Editing a minibinder against a bacterial VOC domain-containing protein

The target was a bacterial VOC domain-containing protein: MPSGPFAHVCMVVRDLDTAIENWTKILRVLDPASLEERIVKYDEFSSGADAGMRWATFVNNGGTEIQFIQPSPGTPMGDRLEKVGEHVHHFCFATDDVPDAMEKLAAEGIQVLGGGKTYNDPDMTWQKWSWVGPKSSHGCLIEVASPYESRNDGKWHHAPGKFAYRGPGEHPSFAELVPPVAAA

The starting design was a 71-residue minibinder: MRIVVDDANIANVALELMLRAVKSIAGDDLSLEVRREKQPDGSYRYIYDADSSNPEARELLELLRREFSTD

Predicted complex (target, then binder):
Amino acid sequence: MPSGPFAHVCMVVRDLDTAIENWTKILRVLDPASLEERIVKYDEFSSGADAGMRWATFVNNGGTEIQFIQPSPGTPMGDRLEKVGEHVHHFCFATDDVPDAMEKLAAEGIQVLGGGKTYNDPDMTWQKWSWVGPKSSHGCLIEVASPYESRNDGKWHHAPGKFAYRGPGEHPSFAELVPPVAAA
Amino acid sequence: MRIVVDDANIANVALELMLRAVKSIAGDDLSLEVRREKQPDGSYRYIYDADSSNPEARELLELLRREFSTD
Repeated sequence: MPSGPFAHVCMVVRDLDTAIENWTKILRVLDPASLEERIVKYDEFSSGADAGMRWATFVNNGGTEIQFIQPSPGTPMGDRLEKVGEHVHHFCFATDDVPDAMEKLAAEGIQVLGGGKTYNDPDMTWQKWSWVGPKSSHGCLIEVASPYESRNDGKWHHAPGKFAYRGPGEHPSFAELVPPVAAA
Repeated sequence: MRIVVDDANIANVALELMLRAVKSIAGDDLSLEVRREKQPDGSYRYIYDADSSNPEARELLELLRREFSTD
């Protein structure tokens, strides 16, 4: 039964360059190791539902990410940003079997969006995703997605087994869970 | 079918992506229009007018309407 650990938190910000600058300062103090061989990149989504958004990520030593999105003006995310200010948008958990995870979440009485249906991403056909809605999570939007690795090309790459759960009492070493992040 | 979502709904990105799935299911049998309406208080509402002859697409649209729509 595949299940995965926490994969990322995603923040909505007004100015991505400023966010990167400030979070570099924050992490230099609080987690300086994350800045040595970690990806700090941004790119612009060129297609799909997210076209025109700019994004960046800090990837820590365990492969968990702190992500930032600067949404395009006039989009739902951009309008929410204008209304409520900068905010946490969602958390993500990765699993090798997204349909099974969504079915189990629904069986627990958790709010799953779209009836818990999952779909392959049209651009990353290996990527399945779905969402836990905020009613059961006390206001959090939660992405449930196939395991992935962010790389310096600005794209997600399939990383099957990266966050595999091994059962109670069996815990993989940190390095075993997450291969080293490739240098830029 | 009409799905109305206000800009306070943090899950709007999930709706947008699931509408891409409806389009993938229905292909040419989907009509989908989206418009953005500014409200008196300065907020926005998003109105998705969608219809399809494809039964699977209609079922998913009804599910999304029930889950996301404020109307």

Every structure and binding change here was computed, not measured.

Under N to I at position 12, the interface was predicted to become stronger. In the binder's first helix, N12 had only grazed the target's P76, whereas isoleucine rested against it, probably because a nonpolar side chain suits the proline ring. The binder's R36 also gained a hydrogen bond to the backbone of target G74. This design became the running best.

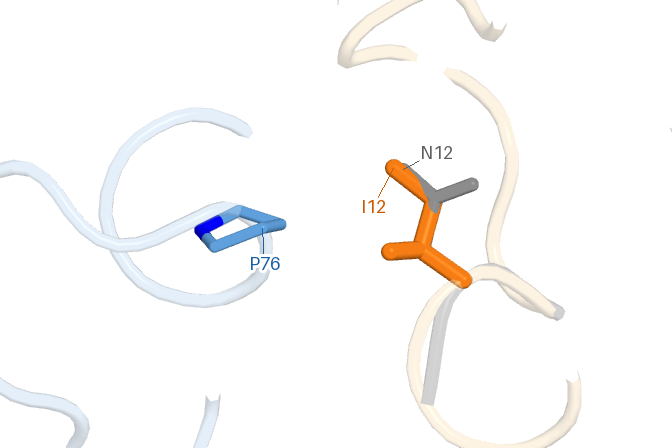
N to I at position 12 beside target P76, with the old side chain gray, the new one orange and target residues blue. These views use one predicted model apiece and draw its polar contacts as dashes; only those that persist from model to model count as bonds in the text.

Next came I to V at position 10, I to Q at 12, E to Q at 16 and Y to H at 48. Together they hurt predicted binding and were dropped. In the first helix, the smaller V10 lay against target P134 and L141, giving up isoleucine's contacts with target R80 and H89. Q12 still met target P76, Q16 added a hydrogen bond to target D50, and H48, in the third strand, had no consistent contact. The losses at position 10 may have mattered, but no edit was isolated.

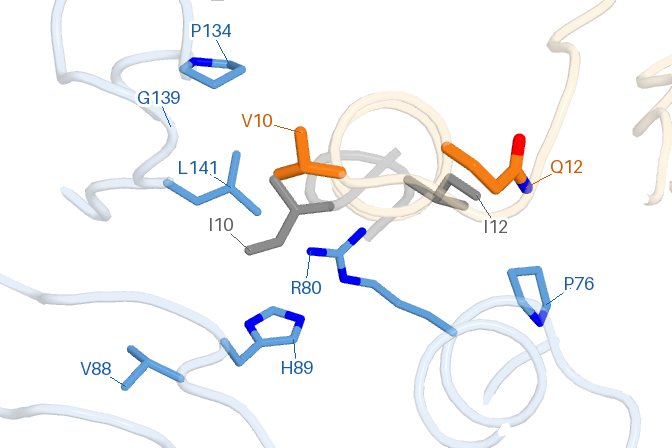
I to V at position 10 and I to Q at 12, with target residues including P76, R80, H89 and P134.

With D to N at position 7, N to T at 9, A to F at 11 and L to I at 64, the binder was predicted to hold the target far more loosely. It could no longer be placed reliably, so there were no new contacts to interpret. D7, in the loop before the first helix, had formed a salt bridge with target K83, while the other three had only skimmed the surface. None of these edits was kept.

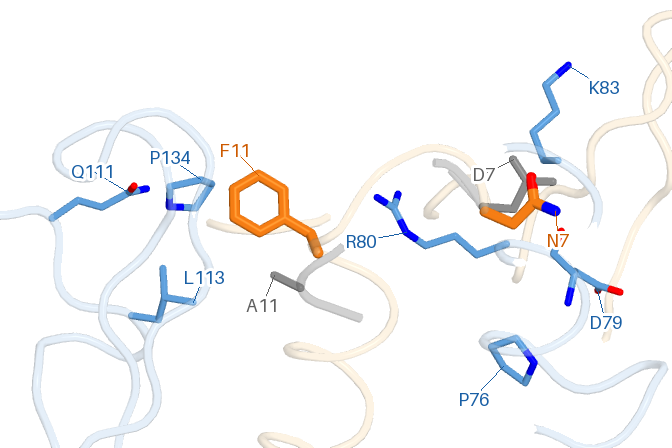
D to N at position 7 and A to F at 11, with target residues including K83, L113 and P134.

Introduced into the second helix, E to W at position 67 was a large setback for predicted binding and was discarded. Glutamate had leaned on target L113 and hydrogen bonded to the backbone of target G114 and G115. Tryptophan lay against the glycines but lost both the bonding and the leucine contact. Glycine leaves backbone NH groups accessible, so this loop may favor a well-placed acceptor over a bulky ring.

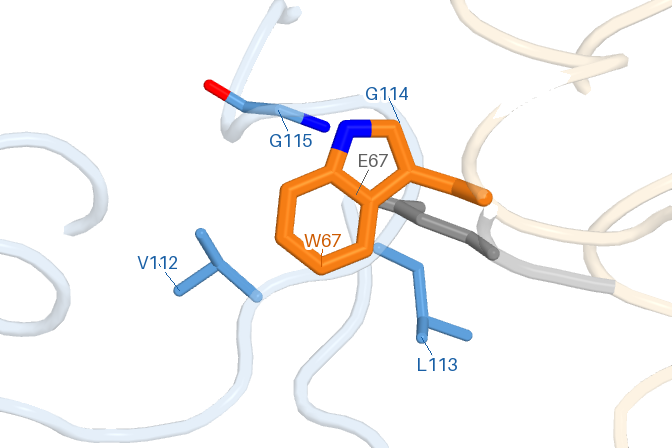
E to W at position 67 beside target V112, L113, G114 and G115.

Under N to D at position 54, the modelled interface grew stronger, giving a new running best. Neither residue at this loop position made lasting contact with the target. Elsewhere, the binder's M18 gained contacts with target Y119 and W129, and its R20 with target P122. The contacts did not reveal how the edit brought this about.

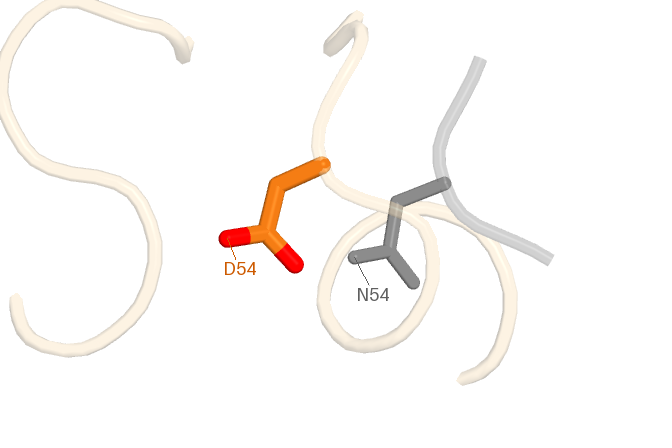
N to D at position 54, with no target residue near enough to draw.

Then there was E to R at position 67. It hurt predicted binding badly and was set aside. Where glutamate had bonded to the target's G114 and G115 backbone, arginine left the binder without a dependable placement. Its side chain donates hydrogen bonds rather than accepting them, which plausibly made it a poor substitute.

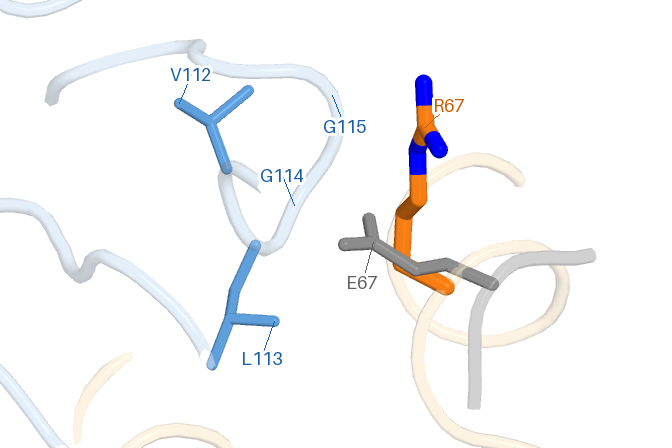
E to R at position 67, shown with target V112 through G115.

With V to F at position 13 and L to E at 60, the binder was expected to grip more tightly. In the first helix, F13 kept valine's contacts with target M77 and H89 and extended its ring to target W131. In the second helix, L60 had simply rested on target K117, whereas E60 formed a salt bridge with it and a hydrogen bond to target Y119. Either edit could have helped, and both entered the running best.

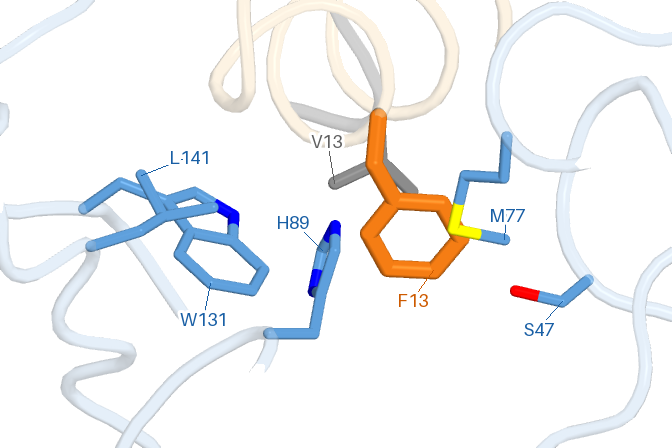
V to F at position 13, with target residues including M77, H89 and W131.

Introduced together, N to F at position 9, Y to H at 44, E to D at 67 and F to Y at 68 were a major predicted setback and were not retained. The edited sites explained little. F9 remained marginal, H44 still met target D79, and D67 and Y68 preserved their predecessors' contacts, backbone hydrogen bonds included. However, the binder's F13 and L17 both lost target W131, suggesting that the first helix sat less snugly.

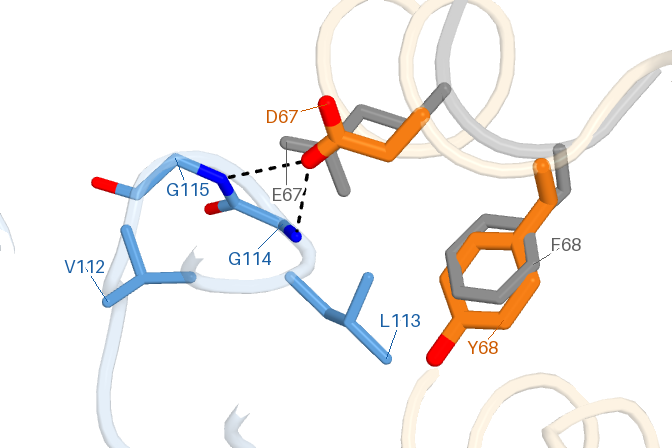
E to D at position 67 and F to Y at 68, beside target V112 through G115.

Under R to A at position 20 and R to E at 36, the computed interface became much weaker, and both edits were dropped. R20, in the first helix, had touched target G48 and P122 and formed a salt bridge with target D123, while alanine made no stable contact. R36, in the second strand, had paired with target D79, where glutamate now put two negative charges close together. Removing positive partners for these aspartates probably explained the decline, though each edit's share was unknown.

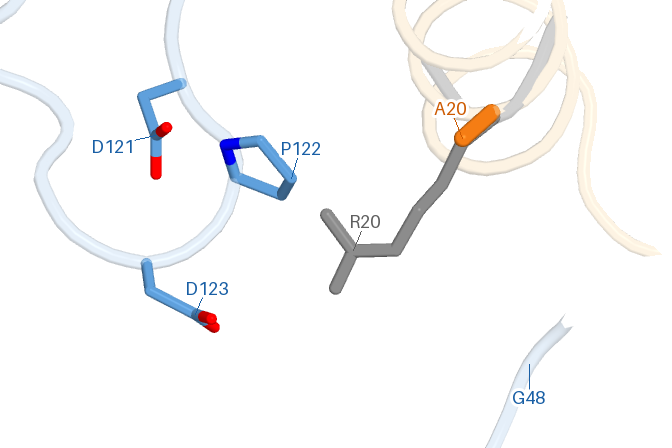
R to A at position 20, with target G48, D121, P122 and D123.

Another design combined A to S at position 8, N to L at 9, A to V at 14 and L to F at 63. It hurt predicted binding severely and was abandoned. L9 gained contacts with target R80, P134 and L141, and F63 traded target G115 for K117. But position 8 lost its backbone hydrogen bond to target R80, and both V14 and the binder's M18 lost target W131. The added bulk may have unsettled the existing fit.

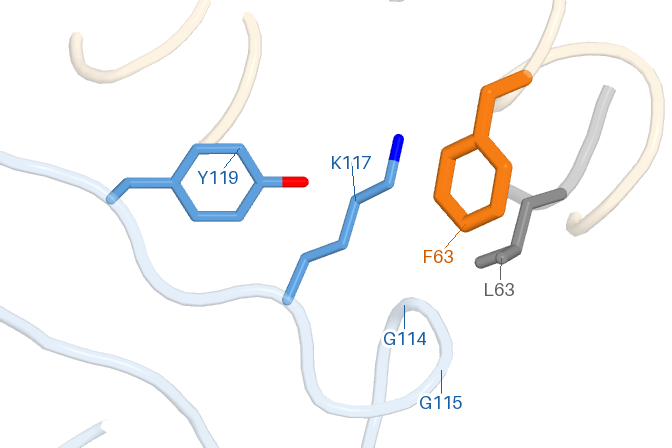
L to F at position 63, with target G114, G115, K117 and Y119.

With D to A at position 7, L to Q at 17, V to I at 22 and Y to K at 44, predicted binding became tighter. A7 gave up the salt bridge to target K83 but removed a negative charge near target D79, which K44 touched as tyrosine had. In the first helix, Q17 kept leucine's contacts with target W129 and W131 and added a hydrogen bond to the latter. The longer I22 settled onto target Y119, which valine had only brushed. No single edit could take the credit, and all four joined the running best.

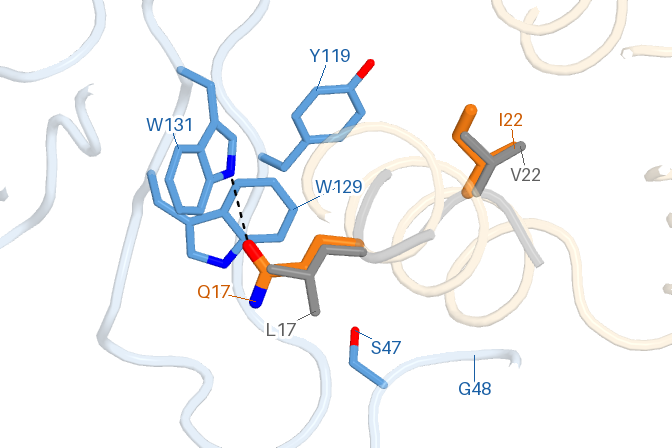
L to Q at position 17 and V to I at 22, with target residues including Y119, W129 and W131.

Introduced alone, I to W at position 10 was a setback for modelled binding and was not kept. Isoleucine had nestled among target R80, H89, P134 and L141, but tryptophan retained only P134 and picked up G139. Since the smaller valine had also lost R80 and H89, the site seemed to suit isoleucine's size and shape.

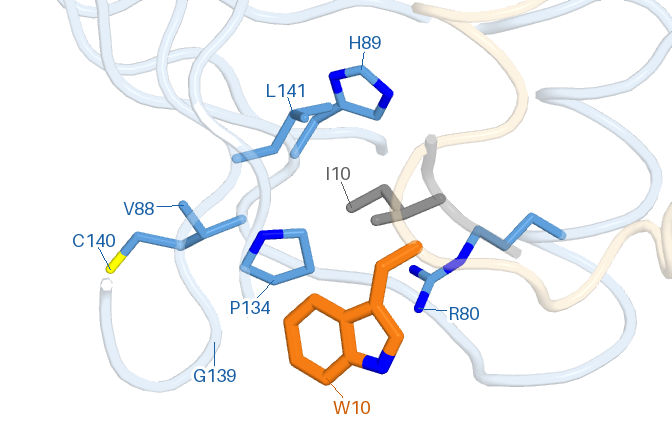
I to W at position 10, with target residues including R80, H89, P134, G139 and L141.

Under E to Q at position 60, the predicted interface was neither clearly stronger nor weaker, so the running best kept glutamate. Glutamine lost the salt bridge to target K117 but still lay against it, and hydrogen bonded to target Y119 and the G114 backbone. Those bonds may have compensated for the missing charge.

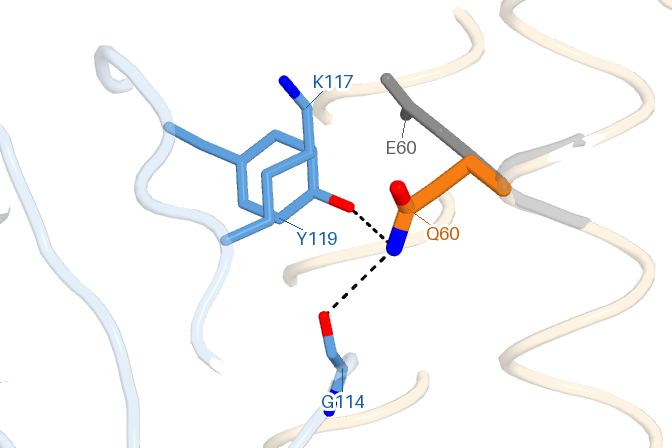
E to Q at position 60, with target G114, K117 and Y119.

Next were I to Y at position 12, M to A at 18, Y to R at 46 and E to S at 67. They greatly hurt predicted binding and were discarded. M18 had spanned target L113, G114, Y119, W129 and W131, while alanine reached only Y119. In the third strand, R46 made a salt bridge with target D79 but lost tyrosine's contacts with target A49 and T75. Y12 and S67 preserved the earlier contacts. The lost packing at 18 and 46 was a plausible cause, though untested separately.

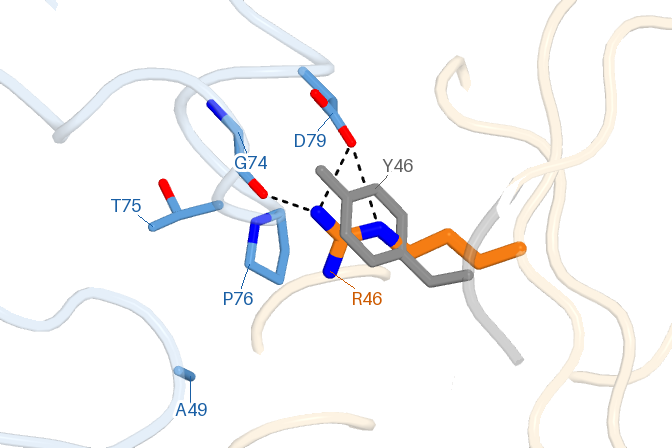
Y to R at position 46, with target A49, G74, T75, P76 and D79.

With A to Y at position 8, Q to Y at 17, I to M at 22 and Y to N at 46, the binder was predicted to bind far more loosely, and the running best stood. Y8 added contact with target D79, M22 stayed on target Y119, and Y17 met both target tryptophans but lost the hydrogen bond to W131. The short N46 scarcely reached target P76 and lost tyrosine's hydrogen bonds to target G74, T75 and D79. That loss looked the likeliest contributor, although the edits were not separated.

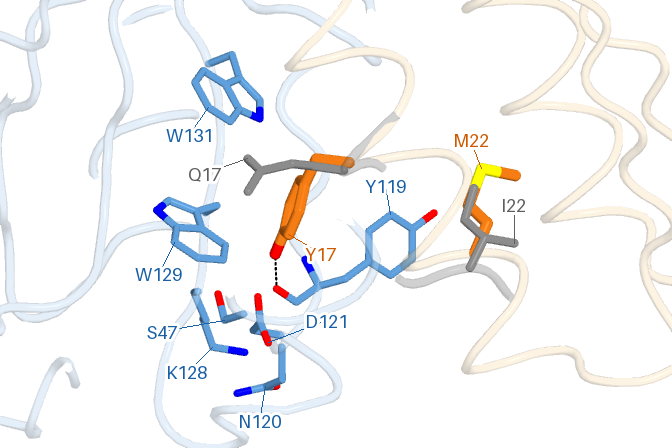
Q to Y at position 17 and I to M at 22, with target residues including Y119, W129 and W131.

The best design overall carried A7, I12, F13, Q17, I22, K44, D54 and E60, and was predicted to bind far better than the start: MRIVVDAANIAIFALEQMLRAIKSIAGDDLSLEVRREKQPDGSKRYIYDADSSDPEAREELELLRREFSTD

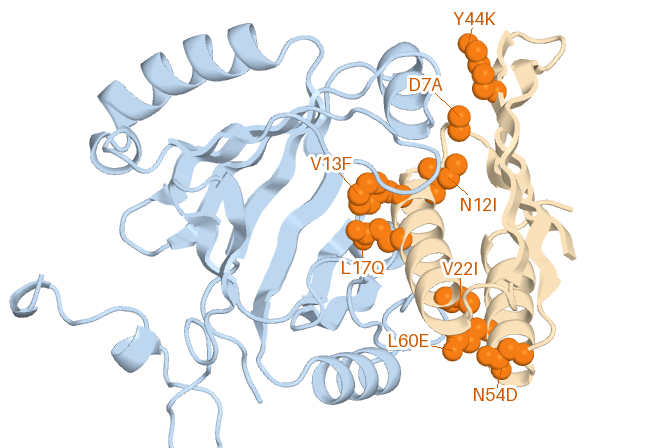
The final complex, with the target pale blue, the binder pale orange and side chains that differ from the start as orange spheres.

For this target, the predictions favored a first helix with closely fitted nonpolar side chains: I10 between target H89 and L141, I12 on target P76, F13 against target M77 and W131, and M18 and I22 along target Y119. Binder A14 and Q17 also met target W131, the glutamine adding a hydrogen bond. Much of this support came from grouped edits.

Around that core, the predictions favored arginines at binder positions 20 and 36 facing the target's aspartates, and Y46 combining packing with hydrogen bonds along target G74 to D79. In the second helix they favored E67 at the target's glycine loop, and accepted glutamate or glutamine at 60. Aspartate at 54 helped for unclear reasons. The clearest things to avoid were tryptophan at 10 and tryptophan or arginine at 67. Grouped edits also argued against shortening M18 or Y46 and placing negative charge beside target D79.